Side-chain replacements at a nanobody interface with zebrafish NUDT18

A tryptophan, carried on a loop and offering a broad aromatic face, was the most distinctive residue of the site studied on the 8-oxo-dGDP phosphatase NUDT18 from Danio rerio. Every structure and outcome described here came from computation, and none from measurement at the bench.

The target sequence was: MDSQSSILEENLEKILRGEGLEFDSVAEQVDPVTLRKNVCYIVGAVIFNSKEEVLMVQEAKRECYGRWYLPAGRMEECESILEALQREVREEAGIDCQPITLLLVQEQGPRWVRFIFLAEETGGSLKTTAEADDESLQAHWWDRKSPLPLRAHDILSLIDAGLKYRRNPWFPVTQPVDFPCHVVCQRLFLTFISSRADADDRLWLLMSNNNTSHHPRLPIVVSFRTYISKAVSKLIEDCMPSSYISVHIRGILGVQHNGRIPGKTDGICFNTLVLLENTEEGAEIGSPPSLETDCYRWQEVTNQGLKAKIIERIKDGSVLPFQSL

The starting nanobody was: QVQLQESGGGLVQAGGSLRLSCTTSGFTFSYYAFSWFRQAPGEEREFVGAISGSGGRTDYADSVKGRFTISRDNAKNTFYLQMNSLKTEDTAVYYCAKDIFGYSYGYTEEYFDYWGQGTQVTVSS

Co-folded model of the target and the binder:
Amino acid sequence: MDSQSSILEENLEKILRGEGLEFDSVAEQVDPVTLRKNVCYIVGAVIFNSKEEVLMVQEAKRECYGRWYLPAGRMEECESILEALQREVREEAGIDCQPITLLLVQEQGPRWVRFIFLAEETGGSLKTTAEADDESLQAHWWDRKSPLPLRAHDILSLIDAGLKYRRNPWFPVTQPVDFPCHVVCQRLFLTFISSRADADDRLWLLMSNNNTSHHPRLPIVVSFRTYISKAVSKLIEDCMPSSYISVHIRGILGVQHNGRIPGKTDGICFNTLVLLENTEEGAEIGSPPSLETDCYRWQEVTNQGLKAKIIERIKDGSVLPFQSL
Amino acid sequence: QVQLQESGGGLVQAGGSLRLSCTTSGFTFSYYAFSWFRQAPGEEREFVGAISGSGGRTDYADSVKGRFTISRDNAKNTFYLQMNSLKTEDTAVYYCAKDIFGYSYGYTEEYFDYWGQGTQVTVSS
Repeated sequence: MDSQSSILEENLEKILRGEGLEFDSVAEQVDPVTLRKNVCYIVGAVIFNSKEEVLMVQEAKRECYGRWYLPAGRMEECESILEALQREVREEAGIDCQPITLLLVQEQGPRWVRFIFLAEETGGSLKTTAEADDESLQAHWWDRKSPLPLRAHDILSLIDAGLKYRRNPWFPVTQPVDFPCHVVCQRLFLTFISSRADADDRLWLLMSNNNTSHHPRLPIVVSFRTYISKAVSKLIEDCMPSSYISVHIRGILGVQHNGRIPGKTDGICFNTLVLLENTEEGAEIGSPPSLETDCYRWQEVTNQGLKAKIIERIKDGSVLPFQSL
Repeated sequence: QVQLQESGGGLVQAGGSLRLSCTTSGFTFSYYAFSWFRQAPGEEREFVGAISGSGGRTDYADSVKGRFTISRDNAKNTFYLQMNSLKTEDTAVYYCAKDIFGYSYGYTEEYFDYWGQGTQVTVSS
């Protein structure tokens, strides 16, 4: 058994489980991102009580004074994503919470990212009007039916995502994991599957030809100049310039962030599942697209157990949704 | 090109049954999840139900649970909505939609990138 193949397969299993990997390498010419200078991270919470009422806060800010929204706010220096969530819920609603899972990640250029969590109340007490401050005026449980003047209606789909998760959880649960990263990037679990009538499906992964590593590694794309989701399409266009290739970002398998050293560890690595499709009508392509560079290669997944897990994830898995706004 | 086309709508008496079909082309059907939505006049589109790529996972709106069943036939690139015990409140245009994220469990339109044209279902009293 090849020890390099065993290490690769172990790393792929970790990614599929939502665990992290040590951040290996990125292009040296990319400067670290800095929170509150060139990236902005938002956390938001969907919290239900036993009646399925949702936790809401009444805004104190002049621009939206008296209107209602989810507990939400900007991440601060030296915080983890989970610490920021718990701080914002406490400050705005008076409630202590425990995150259950990320529900989705949203992004909007330039380098704006919002993390929406399902969480449960673990303590504290609702902020009353007597406790009003610059963070919020008060907090209430909303039955989702009574009229309530909302700051914005974007939260309705976020609340719905929380309700749907409670009815039919997907898996694994996704929480950010504590690994430092200096850029906003995606580690690509990029797949190509070919099907033939009389044979098992064949599965390939795109691998990096990084000469500084003893092990095959998943590609990393940095989201410096474009929306996070569009960096994948640019890699494909550069490596596989064909009008018959369709790129499907299926979702996020995991999120890596640390945040401990301002200006050095303010980045995020998303472990992203991507599926390539051949869009040529009526054709099945038996081999992955030709590569126009030696920076990458296709690696067939020959381990049947691992192949089955990956294909099952593609067919029936919902991974963390990733929306560009 | 990606296409979705609904069929099987029509007029039916309350308490009756109807089966809708959504035929698809332009992608590998078994790798994607799909949903049914409906829209009554003057209303927003509402989620009806969803089915995963293999058909092993399904979900339904509370208003239709127990009466409607989603299924799929991967050999025909088609998925179905079996509607039983129909009520006048089920009168709407029914749409099929392709899930962006595979199986996101989203209830709202932003989780879906391709839609059919719609088929009218009318339930008379």

Numbering ran sequentially along each chain, without an antibody scheme, so all residues above 125 belonged to the target. Initially, T28, Y31 and Y32 of the binder's CDR1 loop met target I193, H248, R250, L275 and E277. CDR2 hydrogen-bonded to target K315 and D316, while CDR3 laid aromatic rings against D160, K164, P321 and the tryptophan, W170. Each round modified the incumbent, the best design so far, and was judged against it.

Round 1 combined S30R, F34M and Y107L, and the variant's predicted engagement with the target intensified. In CDR1, serine 30 had only grazed target K315, whereas arginine formed a salt bridge with D201 and a hydrogen bond to S195, despite lying near the positive K315. In CDR3, leucine 107 exchanged the tyrosine's contacts with D160 and K164 for the less polar A161 and W170. Position 34 made no lasting contact in either form. All three replacements were carried forward, their contributions unresolved.

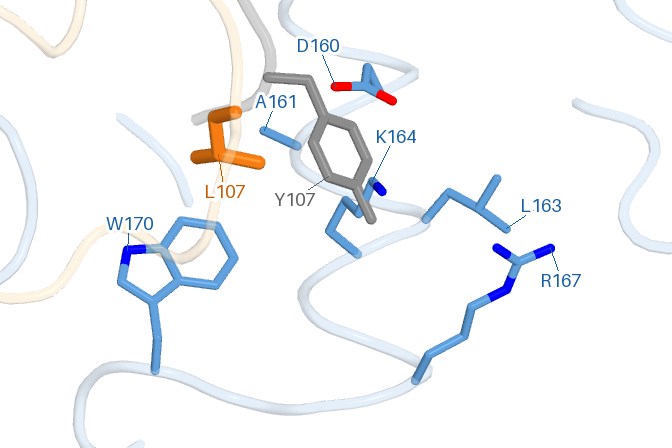
Y107L near target D160, A161, K164 and W170, with the old side chain gray, the new one orange and target residues blue. The close-ups each come from a single predicted structure, whose polar contacts are dashed; the text follows the consensus of the predictions, so the two can differ.

In round 2, with R30S, G56R and Y105E, the binder's modelled hold loosened. Arginine 56 in CDR2 paired with target E312 and D316, and glutamate 105 in CDR3 paired with K164, against which the tyrosine had rested. These salt bridges apparently failed to repay the losses, which included the aromatic ring, the bridge from position 30 to D201 and CDR2 hydrogen bonds to D316. The incumbent stood.

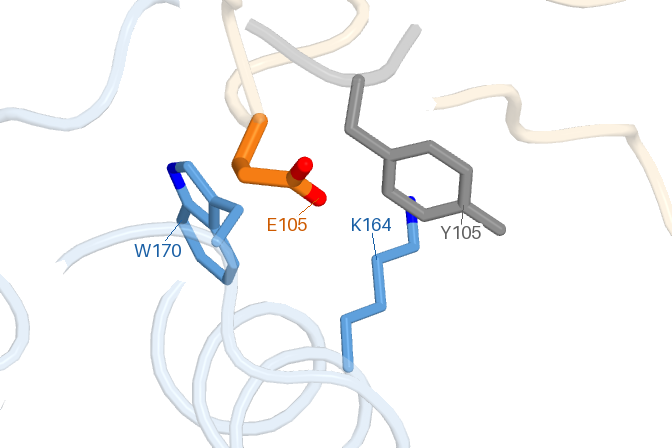
Y105E beside target K164 and W170, with the old binder overlaid on the new pose.

Round 3 introduced Y31I, G56K and Y103M, which seemed to diminish predicted affinity. Tyrosine 31 had lain among target I193, L275, I314 and K315 while hydrogen-bonding to S195 and D201; isoleucine, shorter and without a hydroxyl, retained only I193. Lysine 56 found no stable partner, and methionine 103 in CDR3 settled against W170 and D316 to S318. Losing Y31 was a plausible cause, though not an isolated one, and the set was discarded.

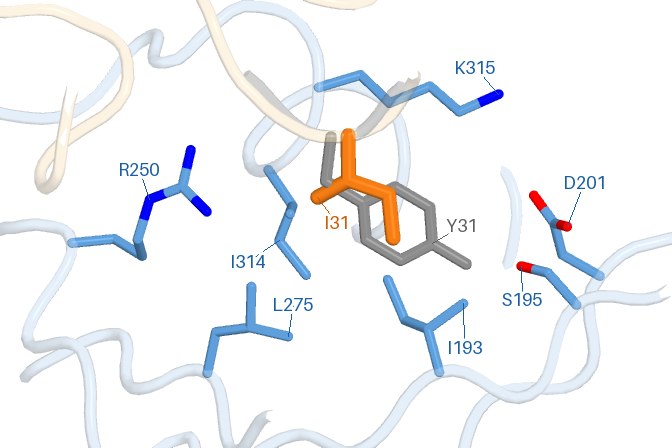
Y31I among target I193, S195, D201, L275, I314 and K315.

Round 4 brought R30S, G56R and L107F, and computed engagement intensified. Serine 30 again surrendered the bridge to target D201, while arginine 56 reached the acidic helix residues E312 and D316, as glycine could not. Phenylalanine 107 lay against K164, and binder Y103 met W170, which the leucine had touched. This variant differed from that of round 2 only at positions 105 and 107, suggesting that an aromatic ring at one or both, or avoidance of the glutamate, mattered. It became the incumbent.

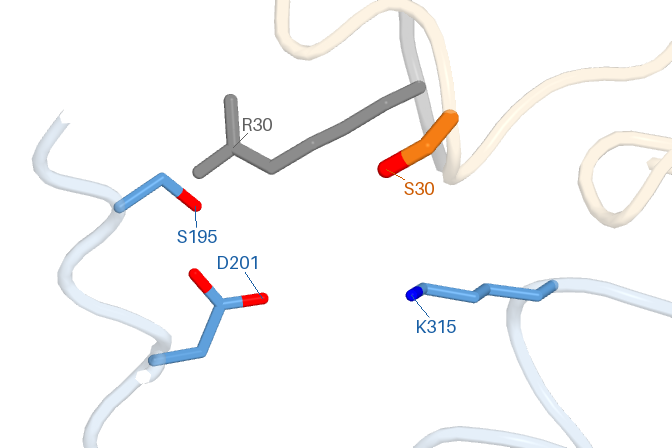
R30S beside target S195, D201 and K315.

With G102W alone in round 5, the predicted hold slackened. The CDR3 glycine had merely brushed target R250 and G317, whereas tryptophan spread across R250, G251 and V319 to F322. Binder R57 and Y103, however, both lost their packing against W170. The bulky ring probably gained its contacts by displacing its neighbours, and glycine was retained.

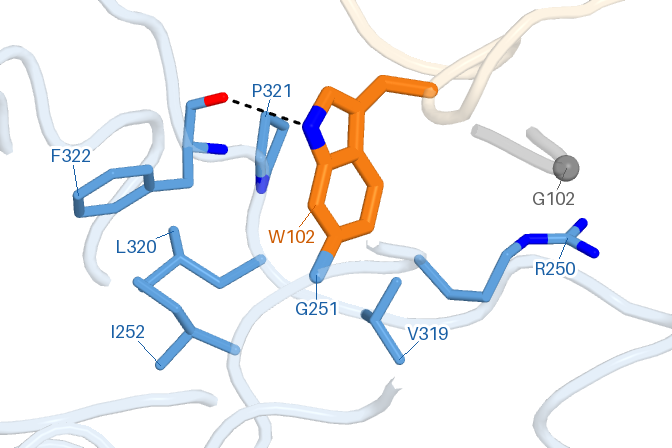
G102W near target R250, G251 and V319 to F322, with the old binder overlaid on the new pose.

In round 6, T28K, R56K and F101W seemed to leave predicted affinity intact. Lysine 28 in CDR1 reached beyond the threonine's partner, target E277, to I193 and S195. Tryptophan 101 in CDR3 met target L104, P321 and Q323, where phenylalanine had made only glancing contacts. Lysine 56 kept the arginine's charge but lost its salt bridges. Gains and losses may have cancelled, and nothing was adopted.

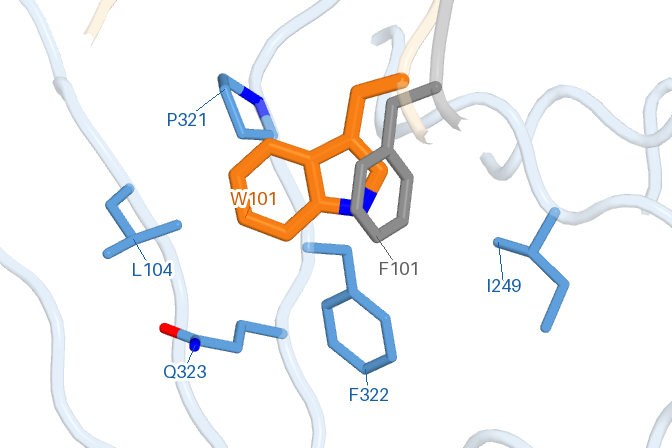
F101W among target L104, I249, P321, F322 and Q323.

Round 7 tested T28K, S30K and F107L, and modelled engagement remained steady. Lysine 28 hydrogen-bonded to the backbone of target I193, and binder D59 gained a salt bridge with K164. Lysine 30 paired with D201 but approached the like charge of K315, while leucine 107 lost the phenylalanine's contact with K164. The incumbent was kept.

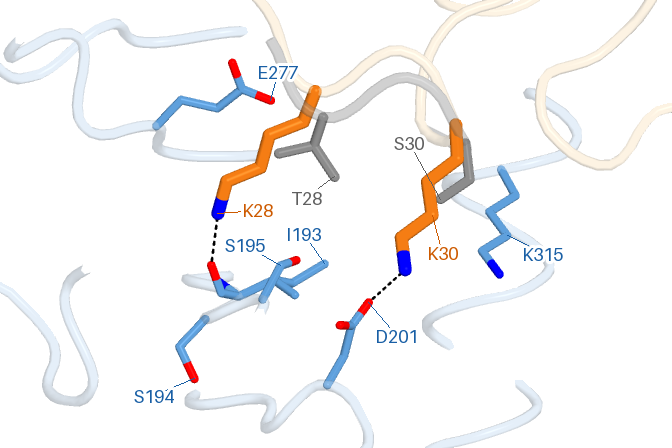
T28K and S30K near target I193, D201, E277 and K315.

With D59Y and F107L in round 8, the predicted hold probably loosened. In CDR2, tyrosine 59 leaned on target K164, which the aspartate had scarcely reached, and leucine 107 touched D160 instead of K164. Binder D62 also gained a salt bridge with R167. These contacts offered no clear explanation, and neither replacement was kept.

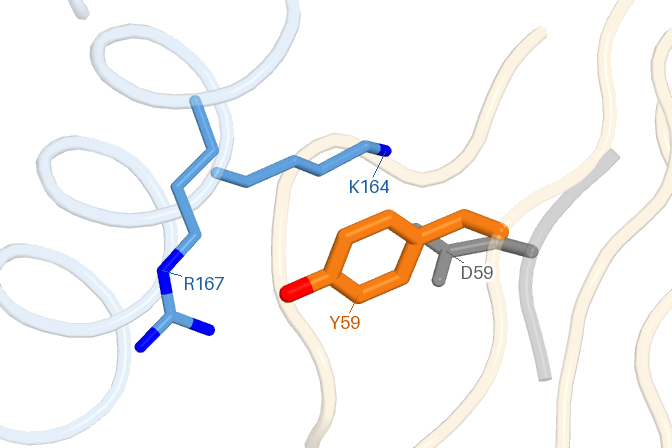
D59Y beside target K164 and R167.

Round 9 made T28K alone, which seemed to enhance predicted affinity. Threonine had hydrogen-bonded to target E277; lysine held E277 through its own backbone and used its long side chain to reach the backbone of I193. The bridge between binder D59 and target K164 also appeared. K28 was carried forward, and its benefit implied that the accompanying replacements in rounds 6 and 7 had offset it.

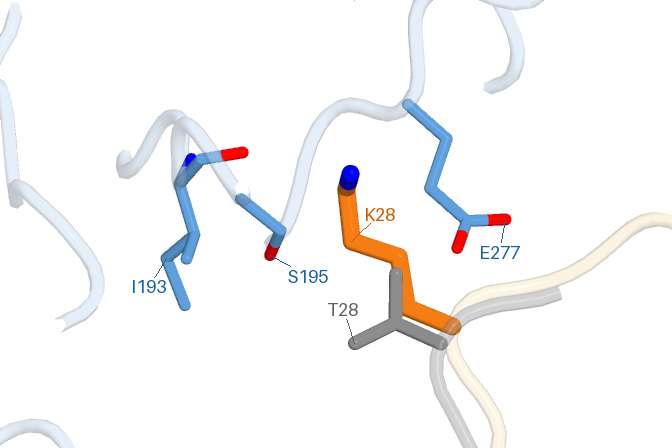
T28K beside target I193, S195 and E277.

Round 10 paired K28T with D59Y, and computed engagement faded sharply. Threonine lost the bond to target I193 and hardly reached E277, while tyrosine 59 replaced the salt bridge to K164 with simple packing. Reversing the previous gain presumably explained part of the decline, and its size suggested that the charge pair mattered too. The variant was dropped.

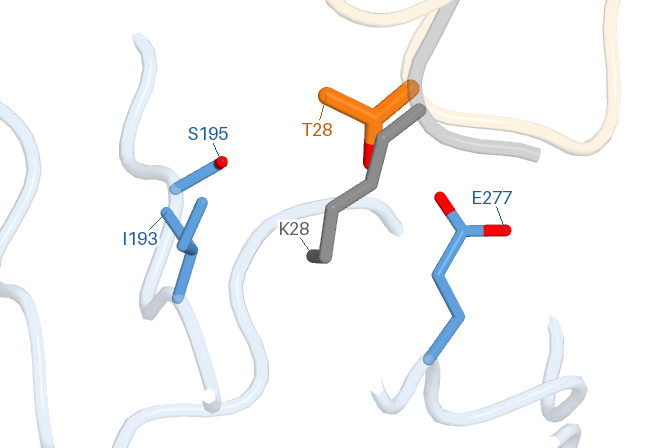
K28T beside target I193, S195 and E277.

In round 11, K28V and R57I seemed to diminish predicted affinity greatly. Valine, short and nonpolar, made neither of the lysine's hydrogen bonds. In CDR2, isoleucine 57 touched target W170 and D316 but could not reproduce the arginine's bonds to the backbone of N168 and P169. Binder Y31 also lost D201, I311 and K315. Both replacements removed long hydrogen-bond donors, so either could have been responsible, and both were rejected.

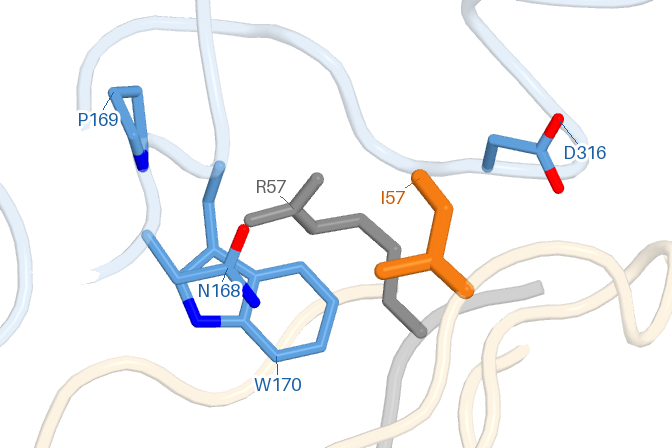
R57I near target N168, P169, W170 and D316.

With F101W alone in round 12, the modelled hold was essentially unchanged. Tryptophan, like phenylalanine, only skimmed target I249 and R250, and F101 stayed. This variant differed from that of round 6 solely in having arginine rather than lysine at position 56, yet it matched a better incumbent. Arginine's broad guanidinium group therefore appeared better suited to spanning E312 and D316.

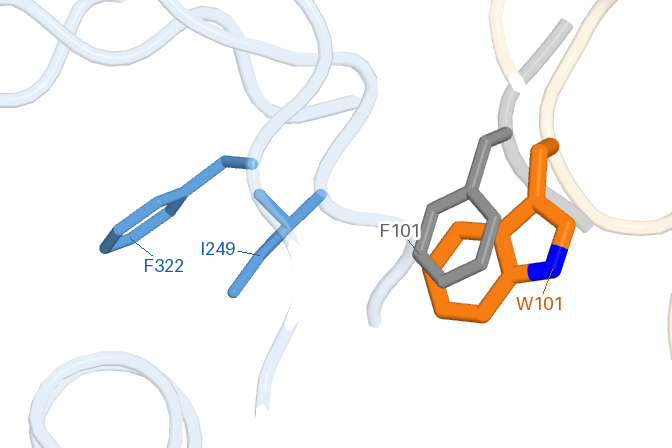
F101W beside target I249 and F322.

Round 13 placed K98R and G106P in CDR3, and predicted engagement intensified. Lysine 98 had lain at the edge of target H248, whereas arginine formed a salt bridge with E277. Proline 106 added only a light touch on Q323, although it may have stiffened the loop. Elsewhere, binder S30 gained a hydrogen bond to K315, K28 traded its bond to I193 for packing, and F107 eased away from K164. The pair entered the incumbent together, with neither separately credited.

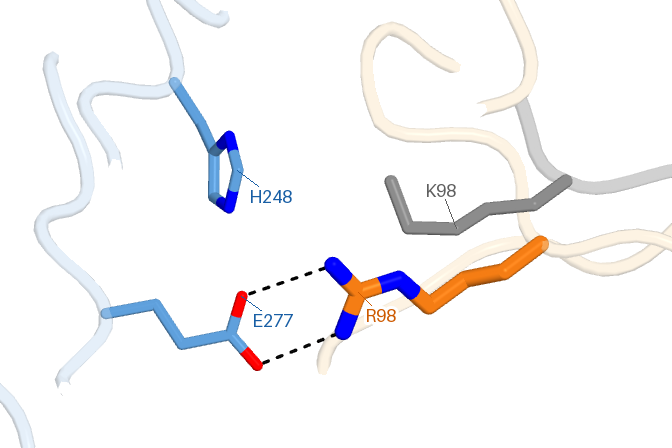
K98R beside target H248 and E277.

With D59Y, P106G and F107L in round 14, the computed hold loosened slightly. Tyrosine 59 again substituted packing for the bridge to target K164, glycine 106 made no stable contact, and leucine 107 only grazed D160. Binder K65 also came near the like charge of R167. The mild decline suggested that the D59 bridge was not indispensable, but the incumbent remained.

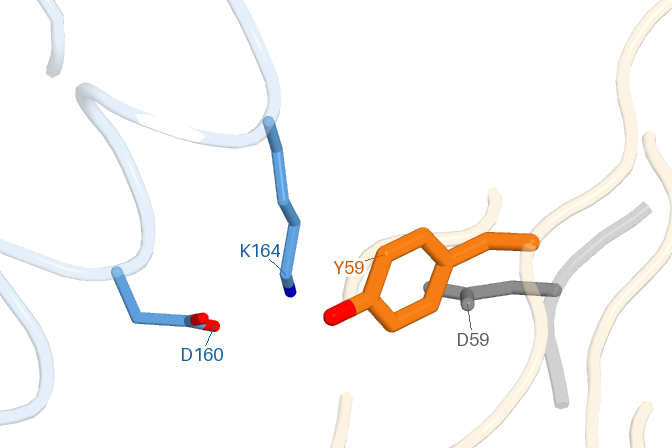
D59Y near target D160 and K164.

In round 15, Y105L seemed to leave predicted affinity intact. The tyrosine had hydrogen-bonded to the backbone of target R250 and F322 and rested on P321 and F322. Leucine kept the P321 contact and bonded to K164 through its backbone, while the D59 bridge lapsed. A nonpolar side chain apparently sufficed here, but it offered no advantage and was not adopted.

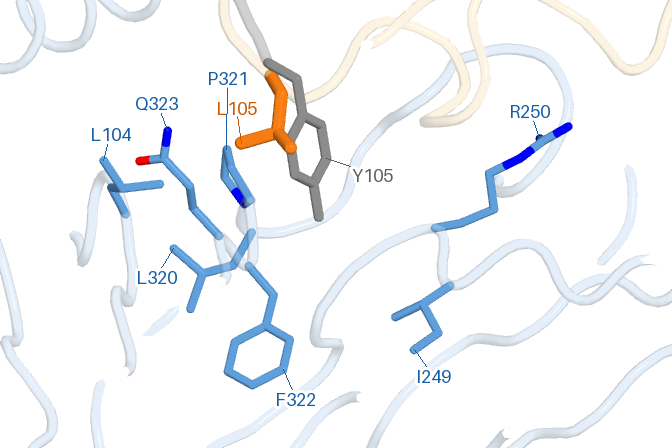
Y105L near target R250, P321 and F322.

The best design overall was that of round 13, which carried T28K, F34M, G56R, K98R, G106P and Y107F. It was predicted to engage the target far better than the starting nanobody, and its interface was modelled with confidence.

Its sequence was: QVQLQESGGGLVQAGGSLRLSCTTSGFKFSYYAMSWFRQAPGEEREFVGAISGSGRRTDYADSVKGRFTISRDNAKNTFYLQMNSLKTEDTAVYYCARDIFGYSYPFTEEYFDYWGQGTQVTVSS

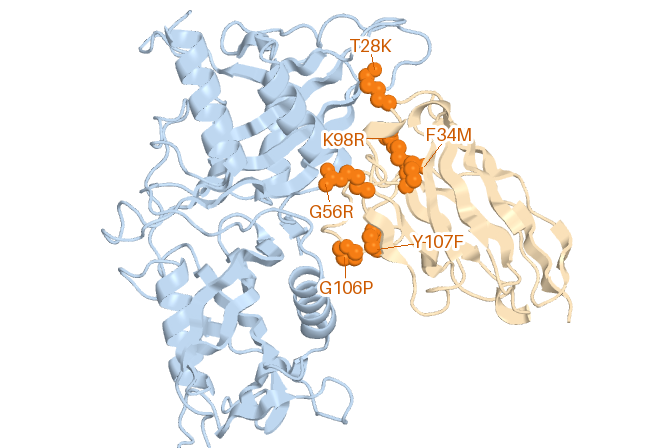
The whole final complex, with the target pale blue, the binder pale orange and side chains that differ from the start as orange spheres.

Taken together, the predictions favored a binder with long polar side chains arranged around aromatic contacts. In CDR1 they favored lysine at 28 beside target I193, the only gain traced to a lone replacement, along with tyrosine at 31 between I193, D201 and the helix bearing K315, and tyrosine at 32 against H248 and E277. In CDR2, the preferred design held the backbone of target K315 through G53 and S54, and offered arginine at 56 to E312 and D316, arginine at 57 to the W170 loop, and aspartate at 59 to K164. In CDR3, it combined arginine at 98, facing E277, with proline at 106, and covered W170 with Y103 and P321 with Y105, where leucine served about equally well.

The predictions disfavored tryptophan at binder position 102 and gave no reward for it at 101. With less certainty, because the changes came in groups, they also disfavored valine at 28, isoleucine at 31 or 57, lysine at 56, tyrosine at 59 and glutamate at 105.